# Designing a nanobody against a putative quinol monooxygenase from Exiguobacterium

Target, a putative quinol monooxygenase from Exiguobacterium (possibly one domain of it): MKMYALIGKLVTRSGNRDKLVSILSEAAKEVGGIAGCEAYRVHVSLDEPDTVFVYEVWKSEETHQASLTIPEVKAYIDQARPILENVERIATLELRS

Starting nanobody (VHH): DVQLVESGGGLVHPGGSLRLSCAASGRTSRIDSTGWFRQAPGKDREFVAAITRLFILTYYADSVQGRFTISRDNDKNSVYLQMNSLKPEDTAVYYCAASRRESLNVPVEEYDYWGRGTQVTVSS

Computed backbone of the complex, before any changes:
């Protein structure tokens, strides 16, 4: 079984990095309980201010896409939206080990 | 394979309004940004507006800011461009485009999928 992984880069409006980390850490607890989610890890950039990375592993791309329609997930997205300057999916990956 | 189909173009008087639609079909799970571009005769294709799928972030060209609104209906896999206070200089073929990147700063060459375009004509 080849699992689907991705790395997301989230840039906040100035001074909002820790607020975003708080939102995403709560989301990680909820998302970790979703069928098909194998990992959800939140990271702050050591190199770029106001920048957060998320590493996610899912059983399939389809299970990841389905998670985005879950009301609790949508609520966390809505909380993050006002403090975000940009979001980018910088890598999509196939887990091999 | 993704297909984009624009609709809603037409002829309107200056000051009028039009709503463009971009319906996506096929393997749409990889689309993270959708944008509108326009091309007038003899000019280069120019950016109009973009919207991201996940966080619903929007960005507009300065020339349309405050007059155009981009929106998204995930249930219909559709993106809309509401165009108000139309001017003759808005006359162009409008193209819907989609990218695999969830970013507002997607260069035109990073848009992977394009529609055939819909004509908008603003004339008295």
């Amino acid at each position: 079984m080849k699992m689907y992984a991705l790395i997301g880069k989230l840039v906040t409006r100035s001074g909002n990095r820790d607020k975003l980390v708080s939102i995403l850490s709560e989301a990680a607890k909820e998302v970790g309980g979703i069928a098909g989610c194998e990992a959800y890890r939140v990271h702050v950039s050591l190199d770029e201010p106001d920048t957060v990375f998320v590493y996610e592993v899912w059983k399939s791309e389809e299970t990841h896409q389905a998670s985005l329609t879950i009301p609790e997930v949508k609520a966390y997205i809505d909380q993050a939206r006002p403090i975000l300057e940009n979001v980018e999916r910088i890598a999509t990956l196939e887990l091999r080990s | 394979d993704v297909q984009l189909v624009e609709s809603g173009g037409g002829l309107v008087h200056p000051g009028g309004s039009l709503r463009l639609s971009c319906a996506a079909s096929g393997r749409t799970s990889r689309i993270d940004s959708t944008g509108w571009f326009r091309q007038a005769p003899g000019k280069d294709r120019e950016f109009v507006a973009a919207i991201t799928r996940l966080f619903i972030l929007t960005y507009y060209a300065d020339s349309v800011q405050g007059r155009f609104t981009i929106s998204r209906d995930n249930d219909k896999n559709s993106v809309y461009l509401q165009m108000n206070s139309l001017k003759p200089e808005d006359t162009a073929v409008y193209y819907c485009a989609a990218s695999r990147r969830e970013s507002l700063n997607v260069p035109v060459e990073e848009y992977d999928y394009w529609g055939r375009g819909t004509q908008v004509t603003v004339s008295s």

Both chains are numbered sequentially from their first residue.

All of this is in silico: the poses and the verdicts are predictions, resting on how a model rated each interface, and nothing was measured in a lab.

## The site

The target surface in question mixes helix and strand. Its helices supply E61, E62, H64, Q65, L68, T69, K74, I77, A80 and R81. Its strands supply L10, E56 and the run E85, N86, V87, E88 and R89, with L84 in a loop just before that run. So there are greasy residues (L10, L68, I77, L84, V87) with acids and arginines close by. The nanobody meets this surface mainly with its three variable loops, CDR1, CDR2 and CDR3. "The parent" below means the best design so far, and each candidate was built from it.

## The loop tips

The first candidate was R30H/F55E, one change in CDR1 and one in CDR2. The modelled interaction got weaker, so the starting design stayed the parent. The model gave no trustworthy placement for either version, which leaves no contacts to explain the result. Putting a charge in place of a large aromatic ring at 55 is a drastic swap, but R30H came with it, so neither change can be blamed alone.

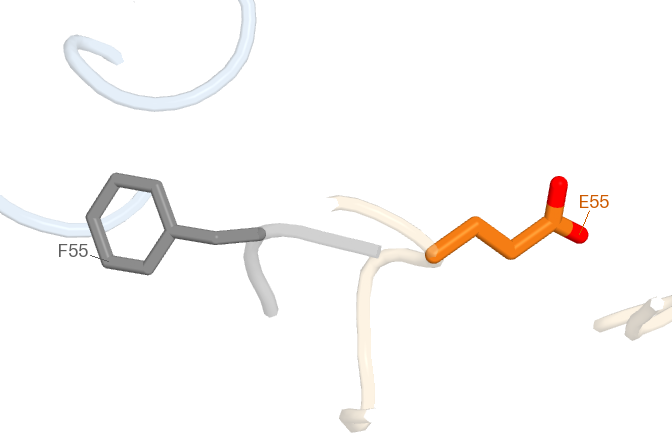
F55E in the binder, with the old binder laid onto the new pose: old side chain gray, new one orange, and no target residue (these would be blue) close enough to be drawn. Throughout, dashed lines are the polar contacts of just the one model drawn; a bond that most other predictions lack is treated as absent in the text.

Next came L54Q/S103L, in CDR2 and CDR3. The modelled interaction got stronger, and this candidate became the parent. It also came with a usable pose: the binder's Q54 rested against target L68 and hydrogen-bonded to target R89, while L103 lay against target E88. A polar side chain at 54 probably suits a spot beside an arginine, though the two changes weren't separated.

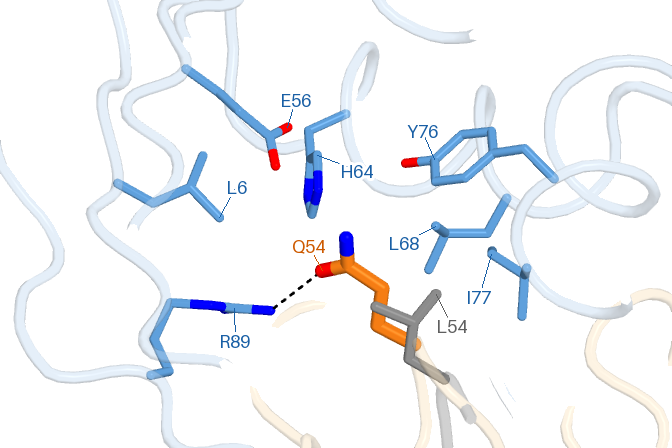
L54Q in the binder, with target residues L6, E56, H64, L68, Y76, I77 and R89.

## The edge of CDR1 and the greasy center

R30I was tried alone. The modelled interaction got weaker, and the parent was kept. R30 had only grazed target E61, and I30 did no more. Elsewhere, the binder lost a backbone hydrogen bond from I56 to target R81, the contact of L57 with target L84, and a backbone-to-backbone hydrogen bond between E102 and target R89. One likely factor is that isoleucine removes a positive charge near the acidic E61.

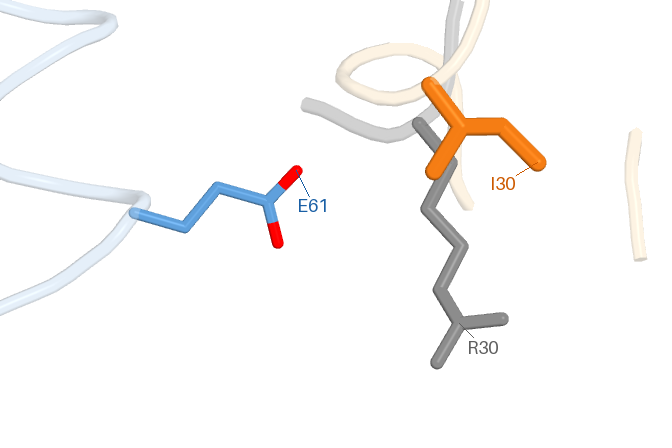
R30I in the binder, beside target residue E61.

L57K, also a single change, moved to the middle of CDR2. The modelled interaction got much weaker, so the parent didn't change. L57 had been tucked against L84, N86 and V87 of the target; with lysine there, the model no longer offered a pose worth trusting. Lysine's charge is probably a poor match for the greasy L84 and V87.

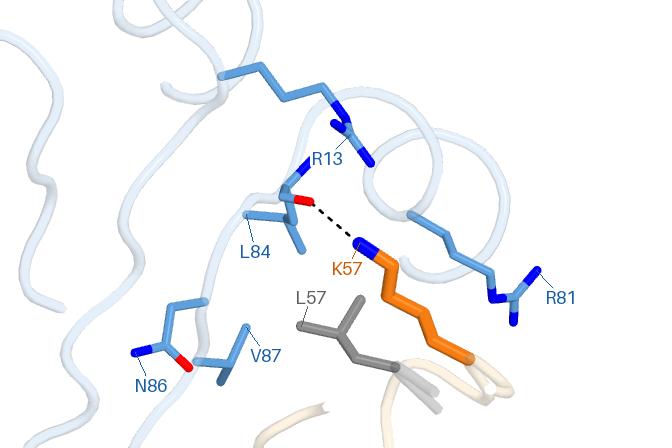
L57K in the binder, with target residues R13, R81, L84, N86 and V87.

## The charged pairs of CDR3 and CDR1

The R101L/L104V candidate changed two CDR3 residues. The modelled interaction got much weaker, and the parent stayed in place. In the parent, R101 formed a salt bridge with target E88, while L104 only brushed E85, N86 and V87. The candidate had no reliable pose. Leucine can't pair with an acid, so losing the R101 charge is a plausible cause, but L104V was never tried separately.

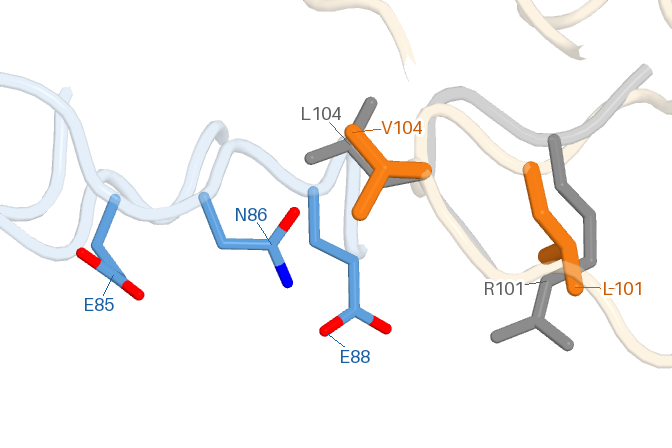
R101L and L104V in the binder, with target residues E85, N86 and E88.

D32V/E102F took away two acids, one from CDR1 and one from CDR3. Here too the modelled interaction became far weaker, and the change was dropped. Both D32 and E102 had made salt bridges to target R89, and E102 also touched V87 and shared a backbone-to-backbone hydrogen bond with R89. No dependable pose remained. Removing both negative charges facing an arginine probably hurt, though the pair can't be split into individual effects.

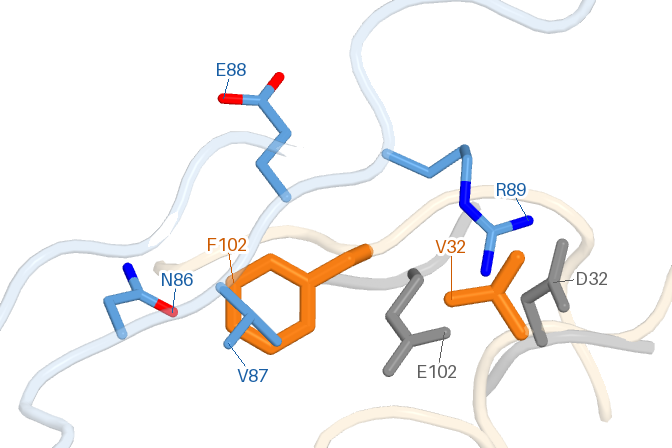
D32V and E102F in the binder, laid onto the earlier design's pose, with target residues N86, V87, E88 and R89.

## Position 54 and its neighbors

Q54I/L104I was next. The modelled interaction got weaker, and the parent held. Q54 had contacted target L68 and hydrogen-bonded to target R89, and L104 had made only slight contact with E85, N86 and V87. Neither replacement was placed with confidence. Isoleucine can't form the side-chain hydrogen bond that glutamine can, which may be part of the story.

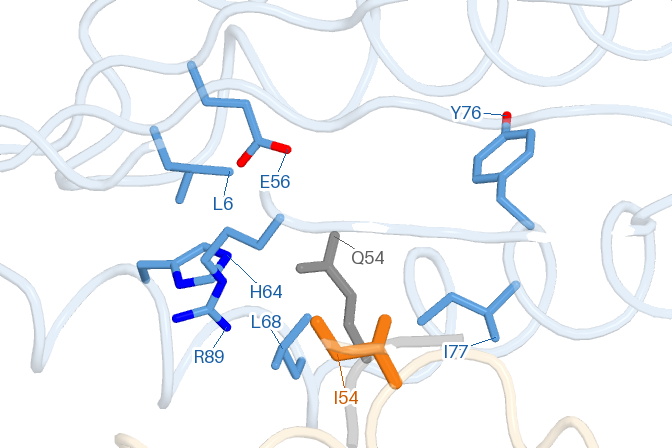
Q54I in the binder, with target residues L6, E56, H64, L68, Y76, I77 and R89.

Q54I came back with a different partner in Q54I/F55I. This time the modelled interaction was much weaker, and the parent was retained. F55 had reached four greasy target residues, L10, I77, L84 and V87, and its backbone had hydrogen-bonded to R81. All of that lost its reliable pose. Isoleucine is greasy too, but it is smaller and lacks the ring, so it may fill this area less well.

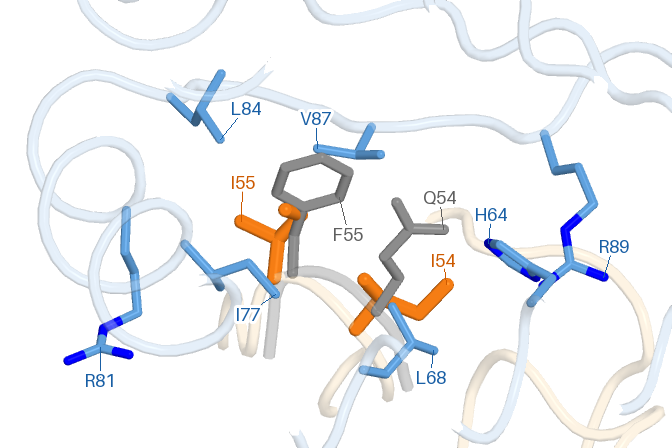
Q54I and F55I in the binder, with target residues H64, L68, I77, R81, L84, V87 and R89.

R53W/Q54I paired the same isoleucine with a tryptophan. The modelled interaction weakened, and the parent carried on. The pose shifted: W53 lay against target Q65 and R89, and I54 against V87, E88 and R89. The parent's R53 had touched L68 while sitting near R89, a like charge. The candidate gained some contacts, including one between I56 and target L68, but T28 and S29 lost their hydrogen bonds to target Q65. Those lost polar contacts may have outweighed the gains.

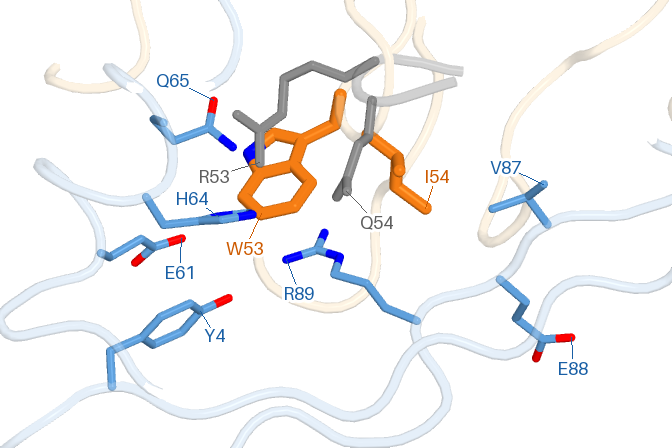
R53W and Q54I in the binder, with target residues Y4, E61, H64, Q65, V87, E88 and R89.

## S29 and the rest of CDR2

S29D was a single change in CDR1. The modelled interaction got much weaker, and serine stayed. S29 had nestled against target E61 and Q65, with its backbone hydrogen-bonding to Q65; the aspartate version had no pose to rely on. The likeliest reason is repulsion, since the change puts a negative charge beside the acidic E61.

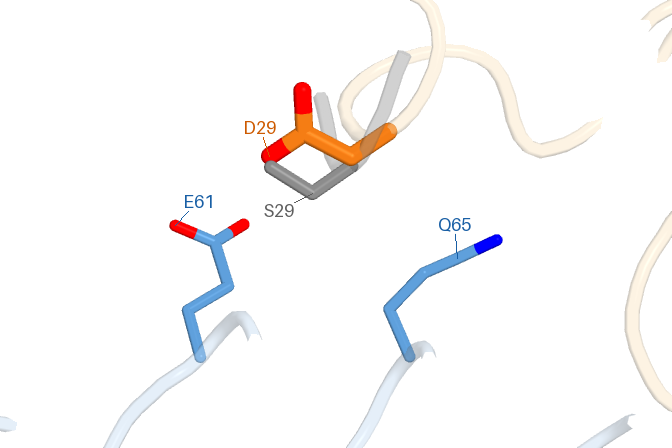
S29D in the binder, with target residues E61 and Q65.

I56G/L103D left the modelled interaction about the same, and the parent wasn't replaced. G56 hardly met target R81, where I56 had made both side-chain contact and a backbone hydrogen bond. D103 put a negative charge near target E88, and Q54 lost its hydrogen bond to R89. On contacts alone a drop would seem likely, so they don't explain this result.

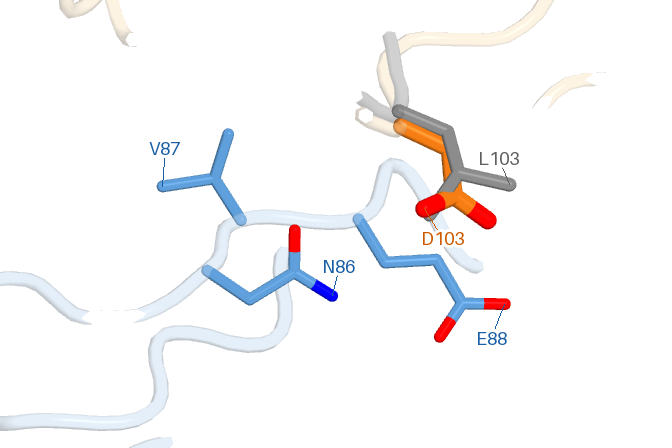
L103D in the binder, with target residues N86, V87 and E88.

With R53W/F55Q, the modelled interaction got far weaker, and the parent survived. No trustworthy pose was left for W53 or Q55. Glutamine is a polar stand-in for a ring that had been surrounded by greasy target residues, which probably counted against it, though R53W was changed at the same time.

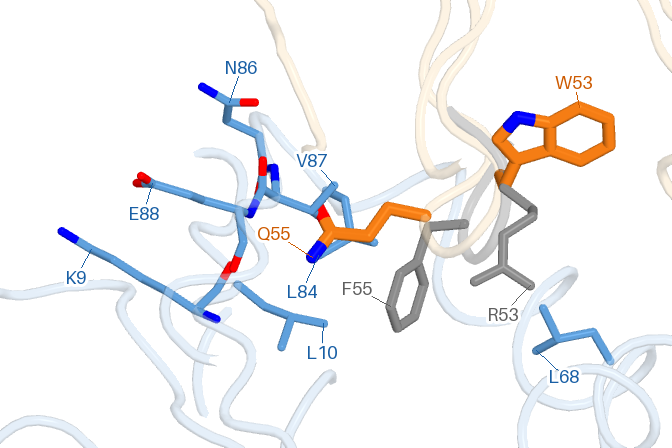
R53W and F55Q in the binder, laid onto the earlier design's pose, with target residues K9, L10, L68, L84, N86, V87 and E88.

T52K/R53L also made the modelled interaction much weaker, and it was not kept. T52 had sat against target V87, and R53 against L68. The candidate's placement was unreliable. A lysine charge facing a valine is a likely problem, but the R53L change could have contributed.

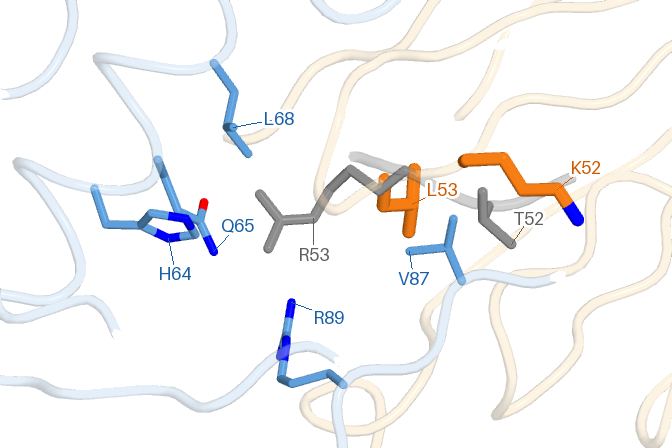
T52K and R53L in the binder, with target residues H64, Q65, L68, V87 and R89.

## Position 56 and the tip of CDR3

I56E was tried alone. The modelled interaction got stronger, and E56 entered the parent. In place of I56's contact and backbone hydrogen bond, E56 formed a salt bridge with target R81, a natural pairing of opposite charges that may account for the gain. R30 also picked up a salt bridge with target E61. In exchange, Q54 lost its contacts with L68 and R89, and E102 lost its salt bridge with R89.

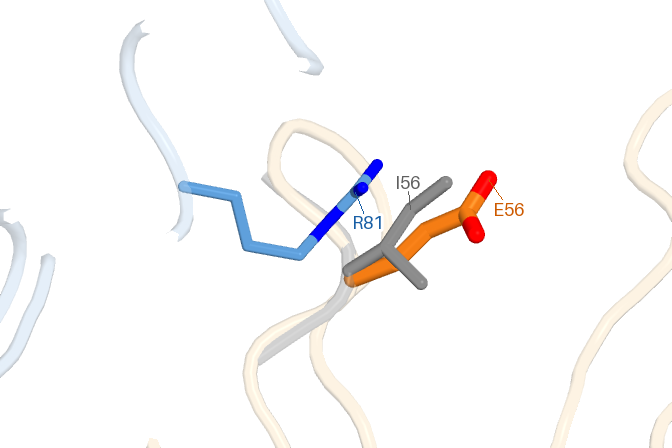
I56E in the binder, beside target residue R81.

E56L/L103I changed that same position again, along with the CDR3 tip. The modelled interaction got stronger once more, and this became the parent. L56 scarcely reached target R81, so the new salt bridge was gone, and F55 lost its backbone hydrogen bond to R81. I103 leaned on target E88 much as L103 had. The contacts don't show why this was an improvement, or which change was responsible.

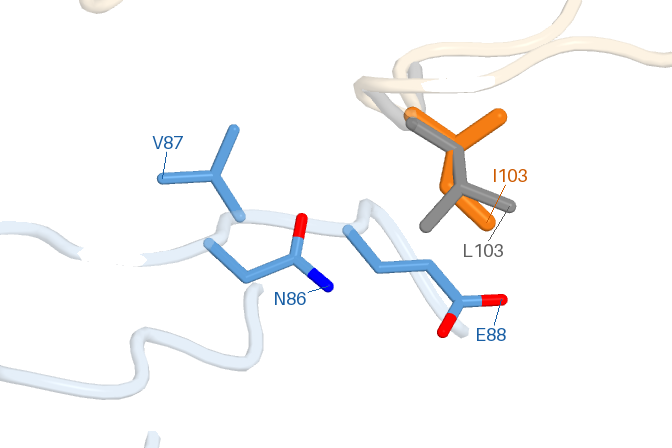
L103I in the binder, with target residues N86, V87 and E88.

D32E/I103S followed. The modelled interaction got weaker, and the parent was unchanged. E32 kept the salt bridge to target R89, while S103 slipped from E88 to a faint contact with V87. R27 gained a salt bridge with E61, but R101 lost its own with E88. That lost charge pair may have mattered, though the contacts don't tell the two changes apart.

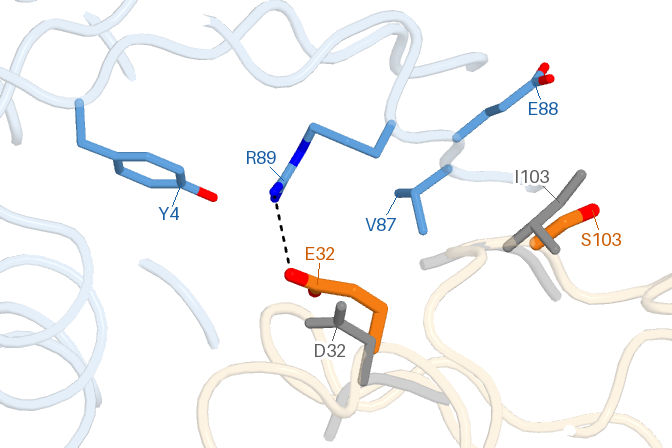
D32E and I103S in the binder, with target residues Y4, V87, E88 and R89.

L56F was a single change. The modelled interaction got much weaker, so L56 remained. F56 actually made fuller contact with target R81, and F55 regained its backbone hydrogen bond there, while T28 lost a hydrogen bond to Q65. That one loss seems too small for so large a drop, and the contacts offer no better explanation.

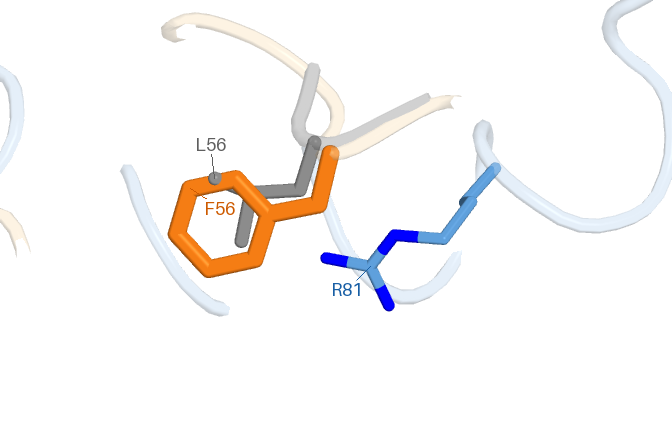
L56F in the binder, beside target residue R81.

## The assembled interface

The best design overall was the E56L/L103I candidate. Relative to the start it carries L54Q, I56L and S103I, and its predicted interaction is far stronger.

Final design: DVQLVESGGGLVHPGGSLRLSCAASGRTSRIDSTGWFRQAPGKDREFVAAITRQFLLTYYADSVQGRFTISRDNDKNSVYLQMNSLKPEDTAVYYCAASRREILNVPVEEYDYWGRGTQVTVSS

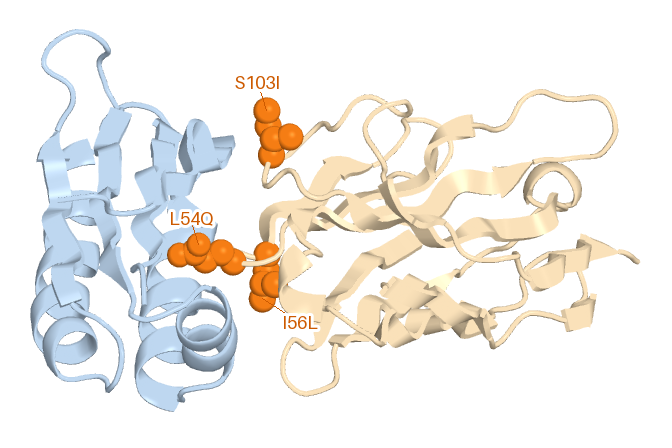
The whole final complex, with the target pale blue, the binder pale orange, and the side chains that differ from the start shown as orange spheres.

## What this target wants from a binder

The predictions favor a greasy CDR2 center. L57 should stay a greasy side chain, set against target R81, L84, N86 and V87, since lysine alone was very costly. F55 reaches L10, I77, A80, L84 and V87, and a large aromatic looks best there: glutamate, isoleucine and glutamine all went with weaker predictions, though always alongside another change. T52, against V87, is best left uncharged, on similarly shared evidence.

Around that center, charges should be matched. R101 faces E88, and D32 and E102 face R89; losing these charges went with large predicted drops, but never in single changes. In CDR1, S29 should stay small and neutral beside E61 and Q65, because an added acid was very costly. Arginine at 30 is favored over isoleucine.

Some positions are less clear. At 54, glutamine is preferred to isoleucine in every pairing tried, yet its hydrogen bond to R89 came and went without a consistent penalty, and the final pose lacks it. At 56, glutamate beat isoleucine, and leucine then did better still in company with I103, while phenylalanine did badly, so contact with R81 is a poor guide there. At 103, isoleucine belongs to the best design, but no change there was tested alone. The main things to avoid are charge against the L84 and V87 area and extra acid near E61.